# Mutational analysis of a minibinder against an Oscillospiraceae protein adenylyltransferase

The target is a protein adenylyltransferase from Oscillospiraceae.

Target sequence: MFKTIHSKKLLAEQDKEKQIQNLSQTMAELNIIHPFREGNGRSTRELIRCMALEYGLHINWGNTDRETLINAAIAAVDDDMAFCDVLRQCVETEN

Starting binder sequence: MSPEGRAYVRRLEALFDRVIKAARENKPEVMERFGIKSEKEFRDFIAAMKTLKVELLARVKRELQ

Folding the sequences together gives this model.
Amino acid sequence: MFKTIHSKKLLAEQDKEKQIQNLSQTMAELNIIHPFREGNGRSTRELIRCMALEYGLHINWGNTDRETLINAAIAAVDDDMAFCDVLRQCVETEN
Amino acid sequence: MSPEGRAYVRRLEALFDRVIKAARENKPEVMERFGIKSEKEFRDFIAAMKTLKVELLARVKRELQ
């Protein structure tokens, strides 16, 4: 059973760390909904990228690799925060 | 469900609808970006997004009650 959504502010959440936690929770839920039937997570990643934009976070999935994503997806079955590290790695800030 | 919860569900649904619409309208760019190599694979990509939308919204609505 999925955990309750972490942020009480939902999409209005302003704290970056809580935003990342909400994205990880959503990504874990999407991964369970559509597990590897077609053998790719491209649809999930695009939806998460667009949800991150609602927070003002710009995700570049090129900052990670397939092995890292697969390992996170395996861990996400039991831990809806399992995508947080890869999300932090992929969120870009321009200087 | 609270007014905040209803607004969240509405915003999330609208977001996913925009993403799916944009993907369908920009097929060549989407196919290149995601390494999609056939018409069937593109249809499967779009169908997966629609399935994800429907099932996620259902779960969020249950969690916000």
């Amino acid at each position: 059973m999925f955990k309750t959504i972490h942020s009480k502010k939902l999409l209005a959440e302003q704290d970056k760390e809580k935003q990342i936690q909400n994205l990880s929770q959503t990504m874990a839920e999407l991964n369970i909904i559509h597990p590897f039937r077609e053998g790719n997570g491209r649809s999930t990643r695009e939806l998460i990228r667009c949800m991150a934009l609602e927070y003002g976070l710009h995700i570049n999935w090129g900052n990670t690799d397939r092995e890292t994503l697969i390992n996170a997806a395996i861990a996400a079955v039991d831990d809806d925060m399992a995508f947080c590290d890869v999300l932090r790695q992929c969120v870009e800030t321009e200087n | 469900m609270s007014p905040e919860g209803r607004a969240y569900v509405r915003r999330l649904e609208a977001l996913f609808d925009r993403v799916i619409k944009a993907a369908r309208e920009n097929k060549p760019e989407v196919m290149e970006r995601f390494g999609i190599k056939s018409e069937k694979e593109f249809r499967d990509f779009i169908a997966a997004m629609k399935t994800l939308k429907v099932e996620l919204l259902a779960r969020v609505k249950r969690e916000l009650q």

All structures and effects of mutation are computed predictions, not measurements.

## 1. Mutant D44R/M49H

D44R and M49H, both in binder helix 3, are predicted to render the binder far less sticky toward the target. Originally, D44 lies near the like-charged target E38, and M49 rests against target S43, E46 and L47. The mutant cannot be placed reliably on the target. Replacing flexible methionine with a polar ring may outweigh any relief of charge repulsion, but the two effects are not separated. The starting design remains the parent sequence.

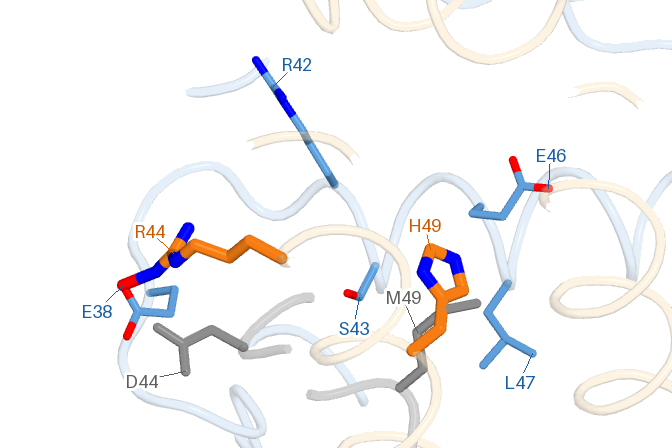
M49H and D44R near target E38, S43, E46 and L47, with old side chains in gray, new ones in orange and target residues in blue. In every panel, a dashed line is a polar contact in that particular model; the text counts only contacts that most of the models share.

## 2. Mutant E41Y/E55I

Once E41Y and E55I enter helix 3, binding is expected to fall sharply relative to the parent sequence. Binder E41 forms a salt bridge with target R42, which tyrosine cannot reproduce, while binder E55 touches target I33. Losing the charge pair is a plausible cause, although the mutant yields no dependable model in which to assess either mutation. Both are discarded.

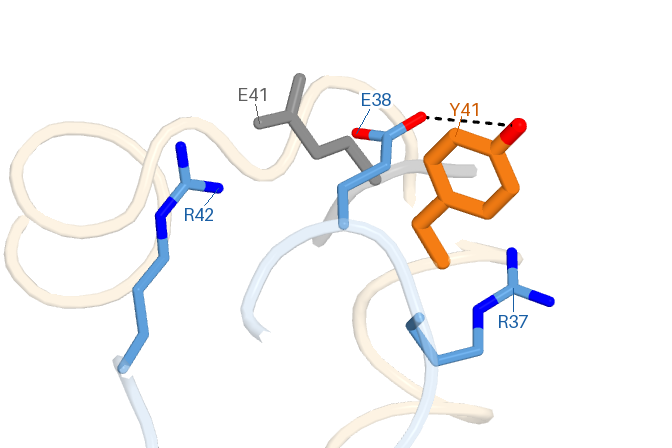
E41Y beside target R37, E38 and R42.

## 3. Mutant R11W/L56F

R11W in helix 1 and L56F in helix 3 together make a much tighter binder in the prediction. Binder W11 keeps the contact with target L11 and trades a salt bridge to target E54 for packing against it. Binder F56 retains leucine's contacts with target E29 and L30 and also reaches F2, T26 and I33. Broader aromatic packing may explain the gain, even though binder M49 loses target L47. The pair is carried forward as the new parent sequence.

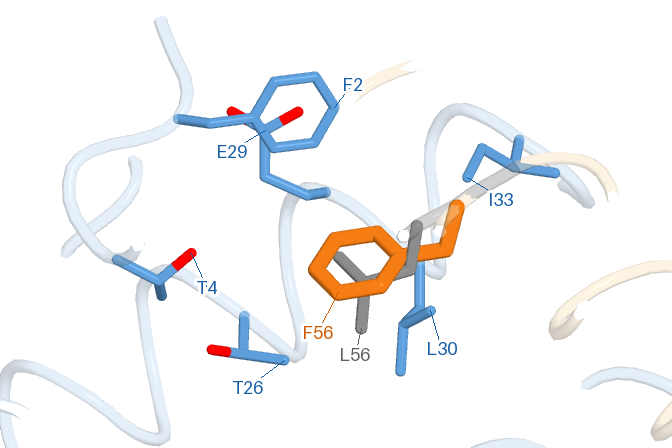
L56F among target F2, T26, E29, L30 and I33.

## 4. Mutant V60Y

The predicted outcome of V60Y is a looser binder than the parent sequence. Late in helix 3, valine contacts target I5, whereas tyrosine meets target F2. Binder helix 1 gains contacts, but binder F34 and F45 lose their backbone hydrogen bonds to target R42 and S43, respectively. The bulky ring may shift the binder at the expense of that patch. Valine is retained.

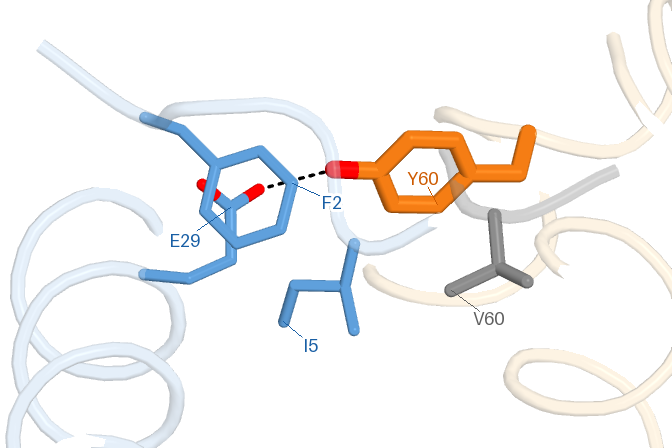
V60Y with target F2, I5 and E29.

## 5. Mutant F45L/E63R

If helix 3 carries F45L and E63R, the complex is predicted to form less readily. Binder L45 preserves the contacts with target R42 and S43, including the backbone hydrogen bond, but no longer reaches E46. Binder position 63 exchanges packing against target I5 for a salt bridge with E29. The new charge pair apparently fails to offset the lost packing, though either mutation could be responsible. Neither is kept.

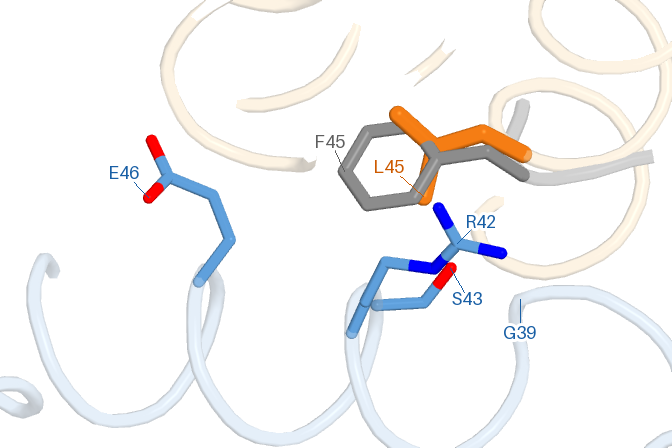
F45L against target R42, S43 and E46.

## 6. Mutant W11R/L52K

With W11R and L52K, computed binding comes out far weaker than for the parent sequence. Binder W11 contacts target L11 and E54, while L52 in helix 3 sits among target L30, I33, H34, S43 and L47. No reliable binding arrangement emerges for the mutant. Because the starting design accommodates R11, burying a lysine charge in a largely nonpolar site is the likelier cause. The parent sequence is unchanged.

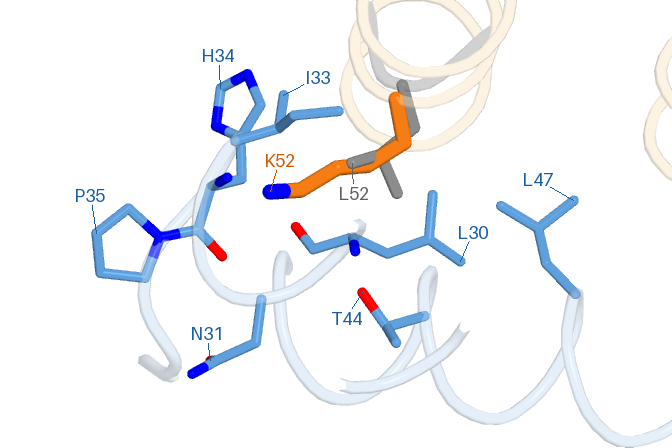
L52K, overlaid on the earlier design's pose, among target L30, I33, H34 and L47.

## 7. Mutant E4D/Y8W

E4D and Y8W in helix 1 are predicted to leave the binder less sticky. Binder E4 has no consistent partner, and D4 only grazes target H6 and K8. Binder W8 keeps tyrosine's contact with target L10, adds H6 and L11, and hydrogen-bonds to the target I5 backbone. These added contacts do not explain the decline. Both mutations are dropped.

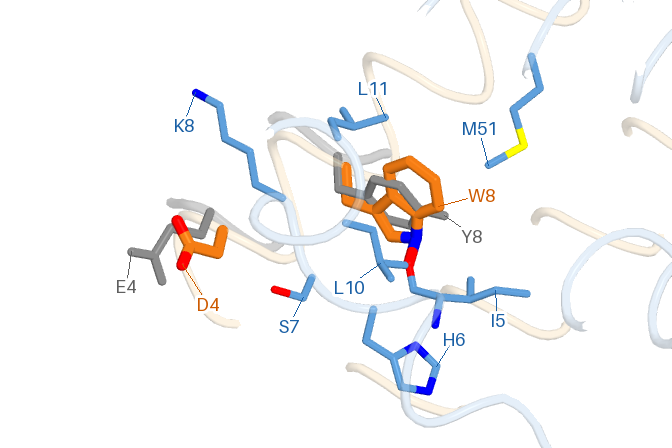
Y8W and E4D near target I5, H6, K8, L10 and L11.

## 8. Mutant L15F

Once L15F is introduced, binding is expected to increase relative to the parent sequence. Leucine at this helix 1 position contacts target C50 and M51. Phenylalanine keeps both and extends to L47 and E54 on the same target helix. The larger ring probably covers this mostly hydrophobic surface more completely. L15F joins the parent sequence.

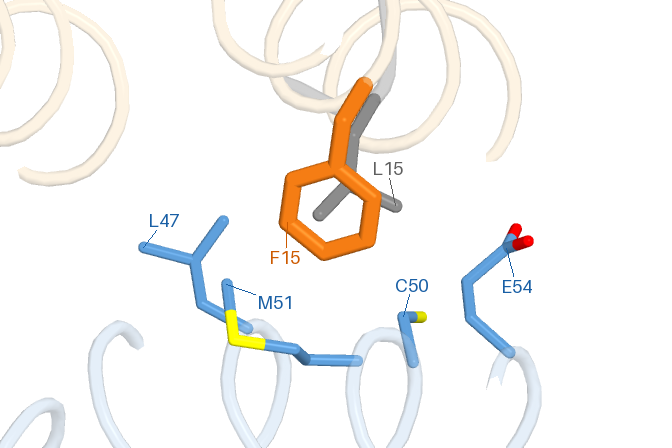
L15F against target L47, C50, M51 and E54.

## 9. Mutant E63A

E63A is predicted to make the binder neither tighter nor looser. Near the end of helix 3, glutamate lies close to the like-charged target E29, whereas alanine has no lasting target contact. Binder R59 picks up target F2. Any repulsion removed seems minor, perhaps because water screens it, and E63 stays.

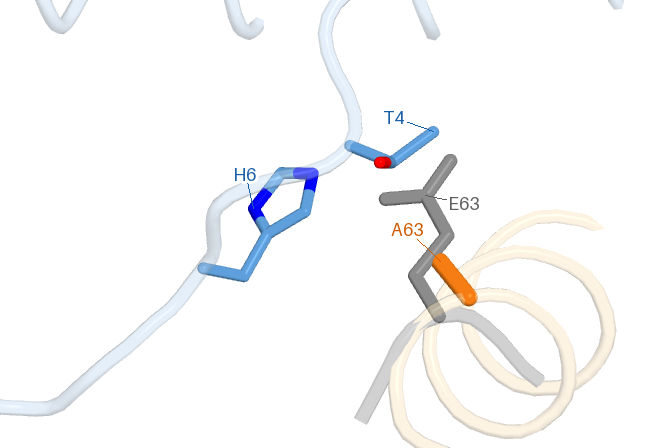
E63A near target T4 and H6.

## 10. Mutant L52N

For L52N, the modelled outcome is a much looser binder than the parent sequence. Of leucine's target partners, L30, I33, H34, S43 and L47, asparagine retains only L47. Binder F56 also loses target T26. A polar amide probably pays to shed water here without finding hydrogen bonds in return, consistent with the lysine in mutant 6. Leucine is retained.

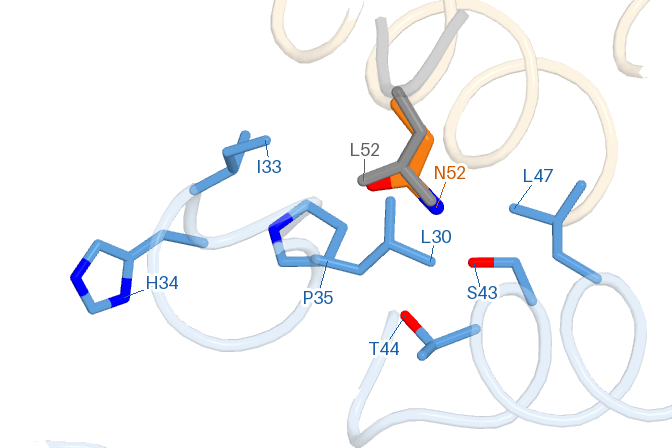
L52N among target L30, I33, H34, S43 and L47.

## 11. Mutant W11R/F34Y

If the binder takes on W11R and F34Y, its complex is predicted to form more readily. Binder R11 only brushes target L11, giving up tryptophan's packing there and on E54. In helix 2, binder Y34 keeps phenylalanine's interactions with target R42 and E46, adds R45 and W61, and hydrogen-bonds to both the side chain and backbone of E46. The added hydroxyl plausibly suits this polar patch, although F34Y is not tested alone. Both mutations enter the parent sequence.

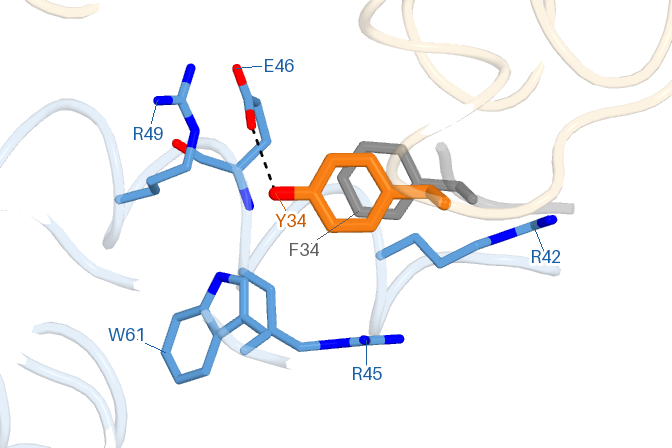
F34Y with target R42, R45, E46 and W61.

## 12. Mutant R33V

With R33V, predicted binding is about equal to that of the parent sequence. Arginine in helix 2 forms a salt bridge with target E46 but also lies against the positively charged target R49. Valine engages neither, and binder R59 loses its salt bridge to target E29. Removing an attraction and a repulsion together may roughly cancel. The mutation is not adopted.

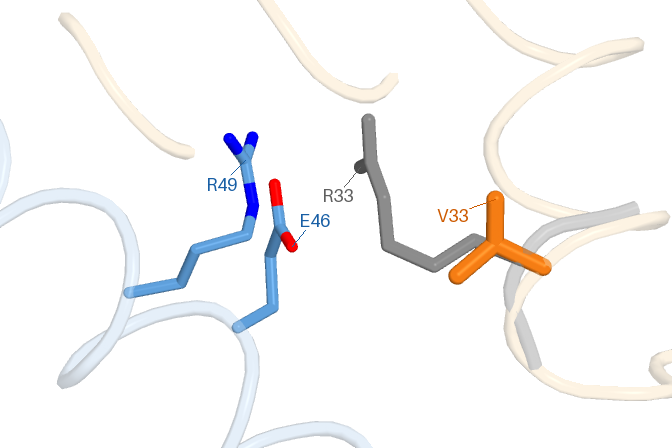
R33V beside target E46 and R49.

## 13. Mutant Y34H/D44Y

Y34H and D44Y render the modelled binder no more or less sticky. Binder H34 still contacts target R42 and hydrogen-bonds to E46, but loses R45, W61 and the backbone hydrogen bonds. Binder position 44, previously unengaged, now touches target G39. Histidine may preserve the useful part of tyrosine's role, or Y44 may compensate for a loss. Neither is carried forward.

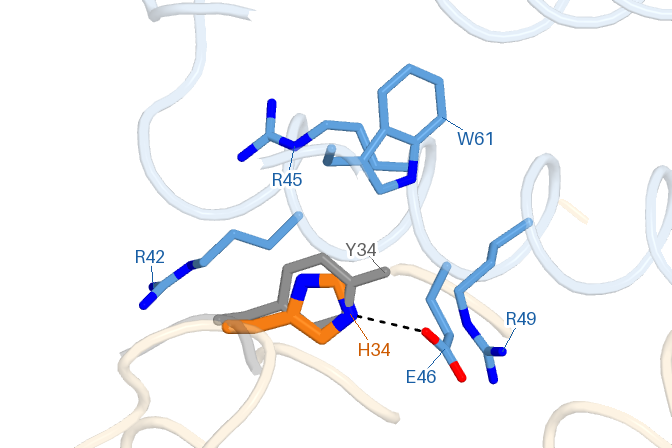
Y34H with target R42, R45, E46 and W61.

## 14. Mutant L52A

With L52A in place, binding is expected to stay level with the parent sequence. Leucine contacts target L30, I33, S43 and L47, whereas alanine only skims L30 and L47. Binder F45 also loses its backbone hydrogen bond to target S43. The contacts do not explain this tolerance, but it suggests that asparagine's penalty, seen in an earlier parent sequence, reflects polarity more than lost packing. L52 remains.

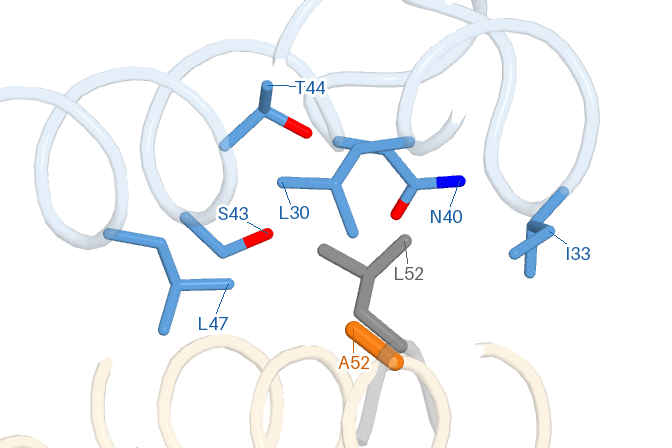
L52A among target L30, I33, S43 and L47.

## 15. Mutant L64A

L64A leaves the binder neither tighter nor looser in the prediction. Leucine at the tip of helix 3 touches target H6, which alanine does not reach. Binder F56 gains a contact with that histidine, while binder R59 parts from target E29. The terminal leucine appears dispensable, and the parent sequence is unchanged.

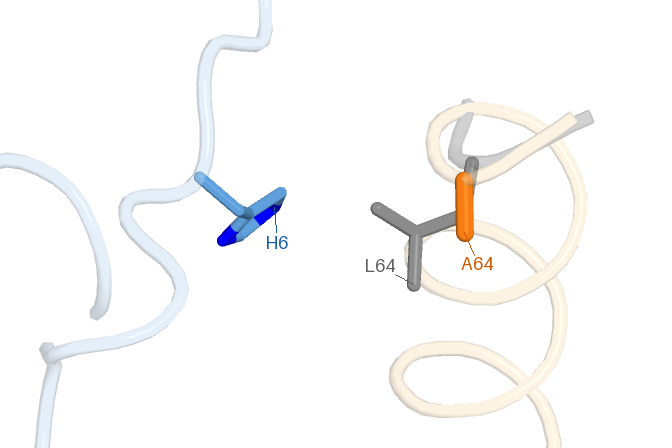
L64A next to target H6.

## 16. Mutant F15I/F16A

The computed result for F15I and F16A is a looser binder than the parent sequence. In helix 1, F15 spans target L11, C50, M51 and E54, and F16 covers target L47. Isoleucine keeps only E54, alanine has no stable partner, and binder V19 also loses L47. Uncovering this hydrophobic surface probably causes the decline, though each mutation's share is unknown. Both phenylalanines are kept.

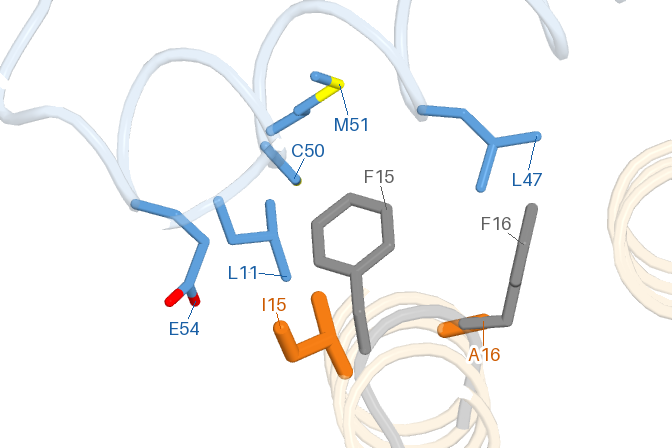
F15I and F16A opposite target L11, L47, C50, M51 and E54.

## 17. Mutant Y8L

If the binder undergoes Y8L, the complex is expected to form as readily as before. Tyrosine in helix 1 hydrogen-bonds to the target I5 backbone and lies against I5, K8 and L10. Leucine makes only glancing contact with target I5, S7 and L10, while binder F15 gains target L47. Tyrosine's interactions seem minor or easily offset. Y8L is not retained.

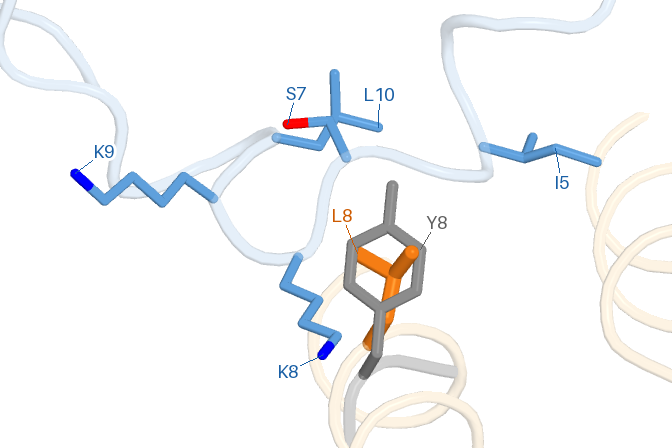
Y8L near target I5, S7, K8 and L10.

## 18. Mutant Y8F/L52A

With Y8F and L52A, modelled binding comes out about equal to that of the parent sequence. Binder F8 lacks the hydrogen bond to target I5 and settles against H6, S7 and L10. Binder A52 replaces leucine's close packing with faint contacts to target L30, H34 and L47. The result agrees with the tolerance of L52A alone, and neither mutation is adopted.

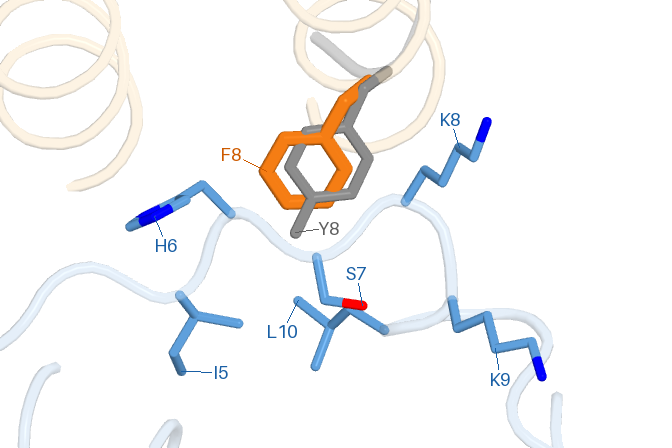
Y8F near target I5, H6, S7 and L10.

## 19. Mutant Y8F

Y8F alone is predicted to make the binder neither tighter nor looser. Removing the hydroxyl eliminates the hydrogen bond to the target I5 backbone, while the ring lies against target S7, K8 and L10. Together with Y8L, this suggests that the bond contributes little. The parent sequence keeps Y8.

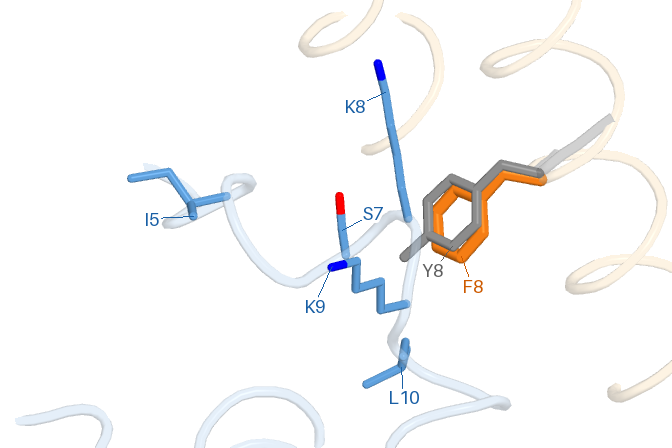
Y8F with target I5, S7, K8 and L10.

## Best design and interface preferences

The best design is mutant 11, predicted to bind far more strongly than the starting design. It carries L15F, F34Y and L56F, with position 11 back to its original arginine.

Final binder sequence: MSPEGRAYVRRLEAFFDRVIKAARENKPEVMERYGIKSEKEFRDFIAAMKTLKVEFLARVKRELQ

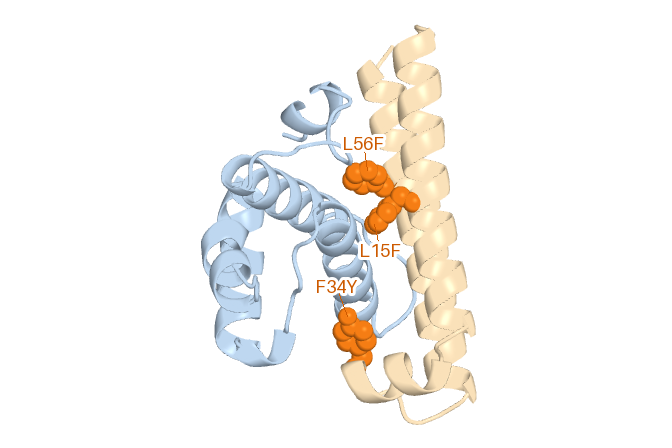
The whole final complex, with the target in pale blue, the binder in pale orange and side chains that differ from the start as orange spheres.

The predictions favor broad nonpolar coverage of the target's helices. Binder F15, F16 and V19 cover the surface around target L47, C50 and M51, and phenylalanine at position 15 is the one gain isolated by a single mutation. Binder F56 lies against target I5, T26, E29 and L30, where an aromatic ring also appears suitable, although its support comes from a double mutant.

Around target R42, S43 and E46, the favored designs combine packing with polar bonds. Binder position 34 suits a ring that can hydrogen-bond to target E46, such as tyrosine or possibly histidine. Binder E41, F45 and M49 seem worth preserving, since each double mutant that alters one of them lowers predicted binding.

Binder position 52 accepts leucine or alanine, but the predictions disfavor a polar or, probably, a charged side chain there. They also disfavor tyrosine in place of the compact V60. Binder positions 33, 63 and 64 tolerate smaller residues, and position 8 accepts leucine or phenylalanine, although tryptophan paired with E4D fares worse. Overall, the predictions favor keeping the hydrophobic surface covered and the bonds around target R42 and E46 intact over adding contacts near the binder's termini.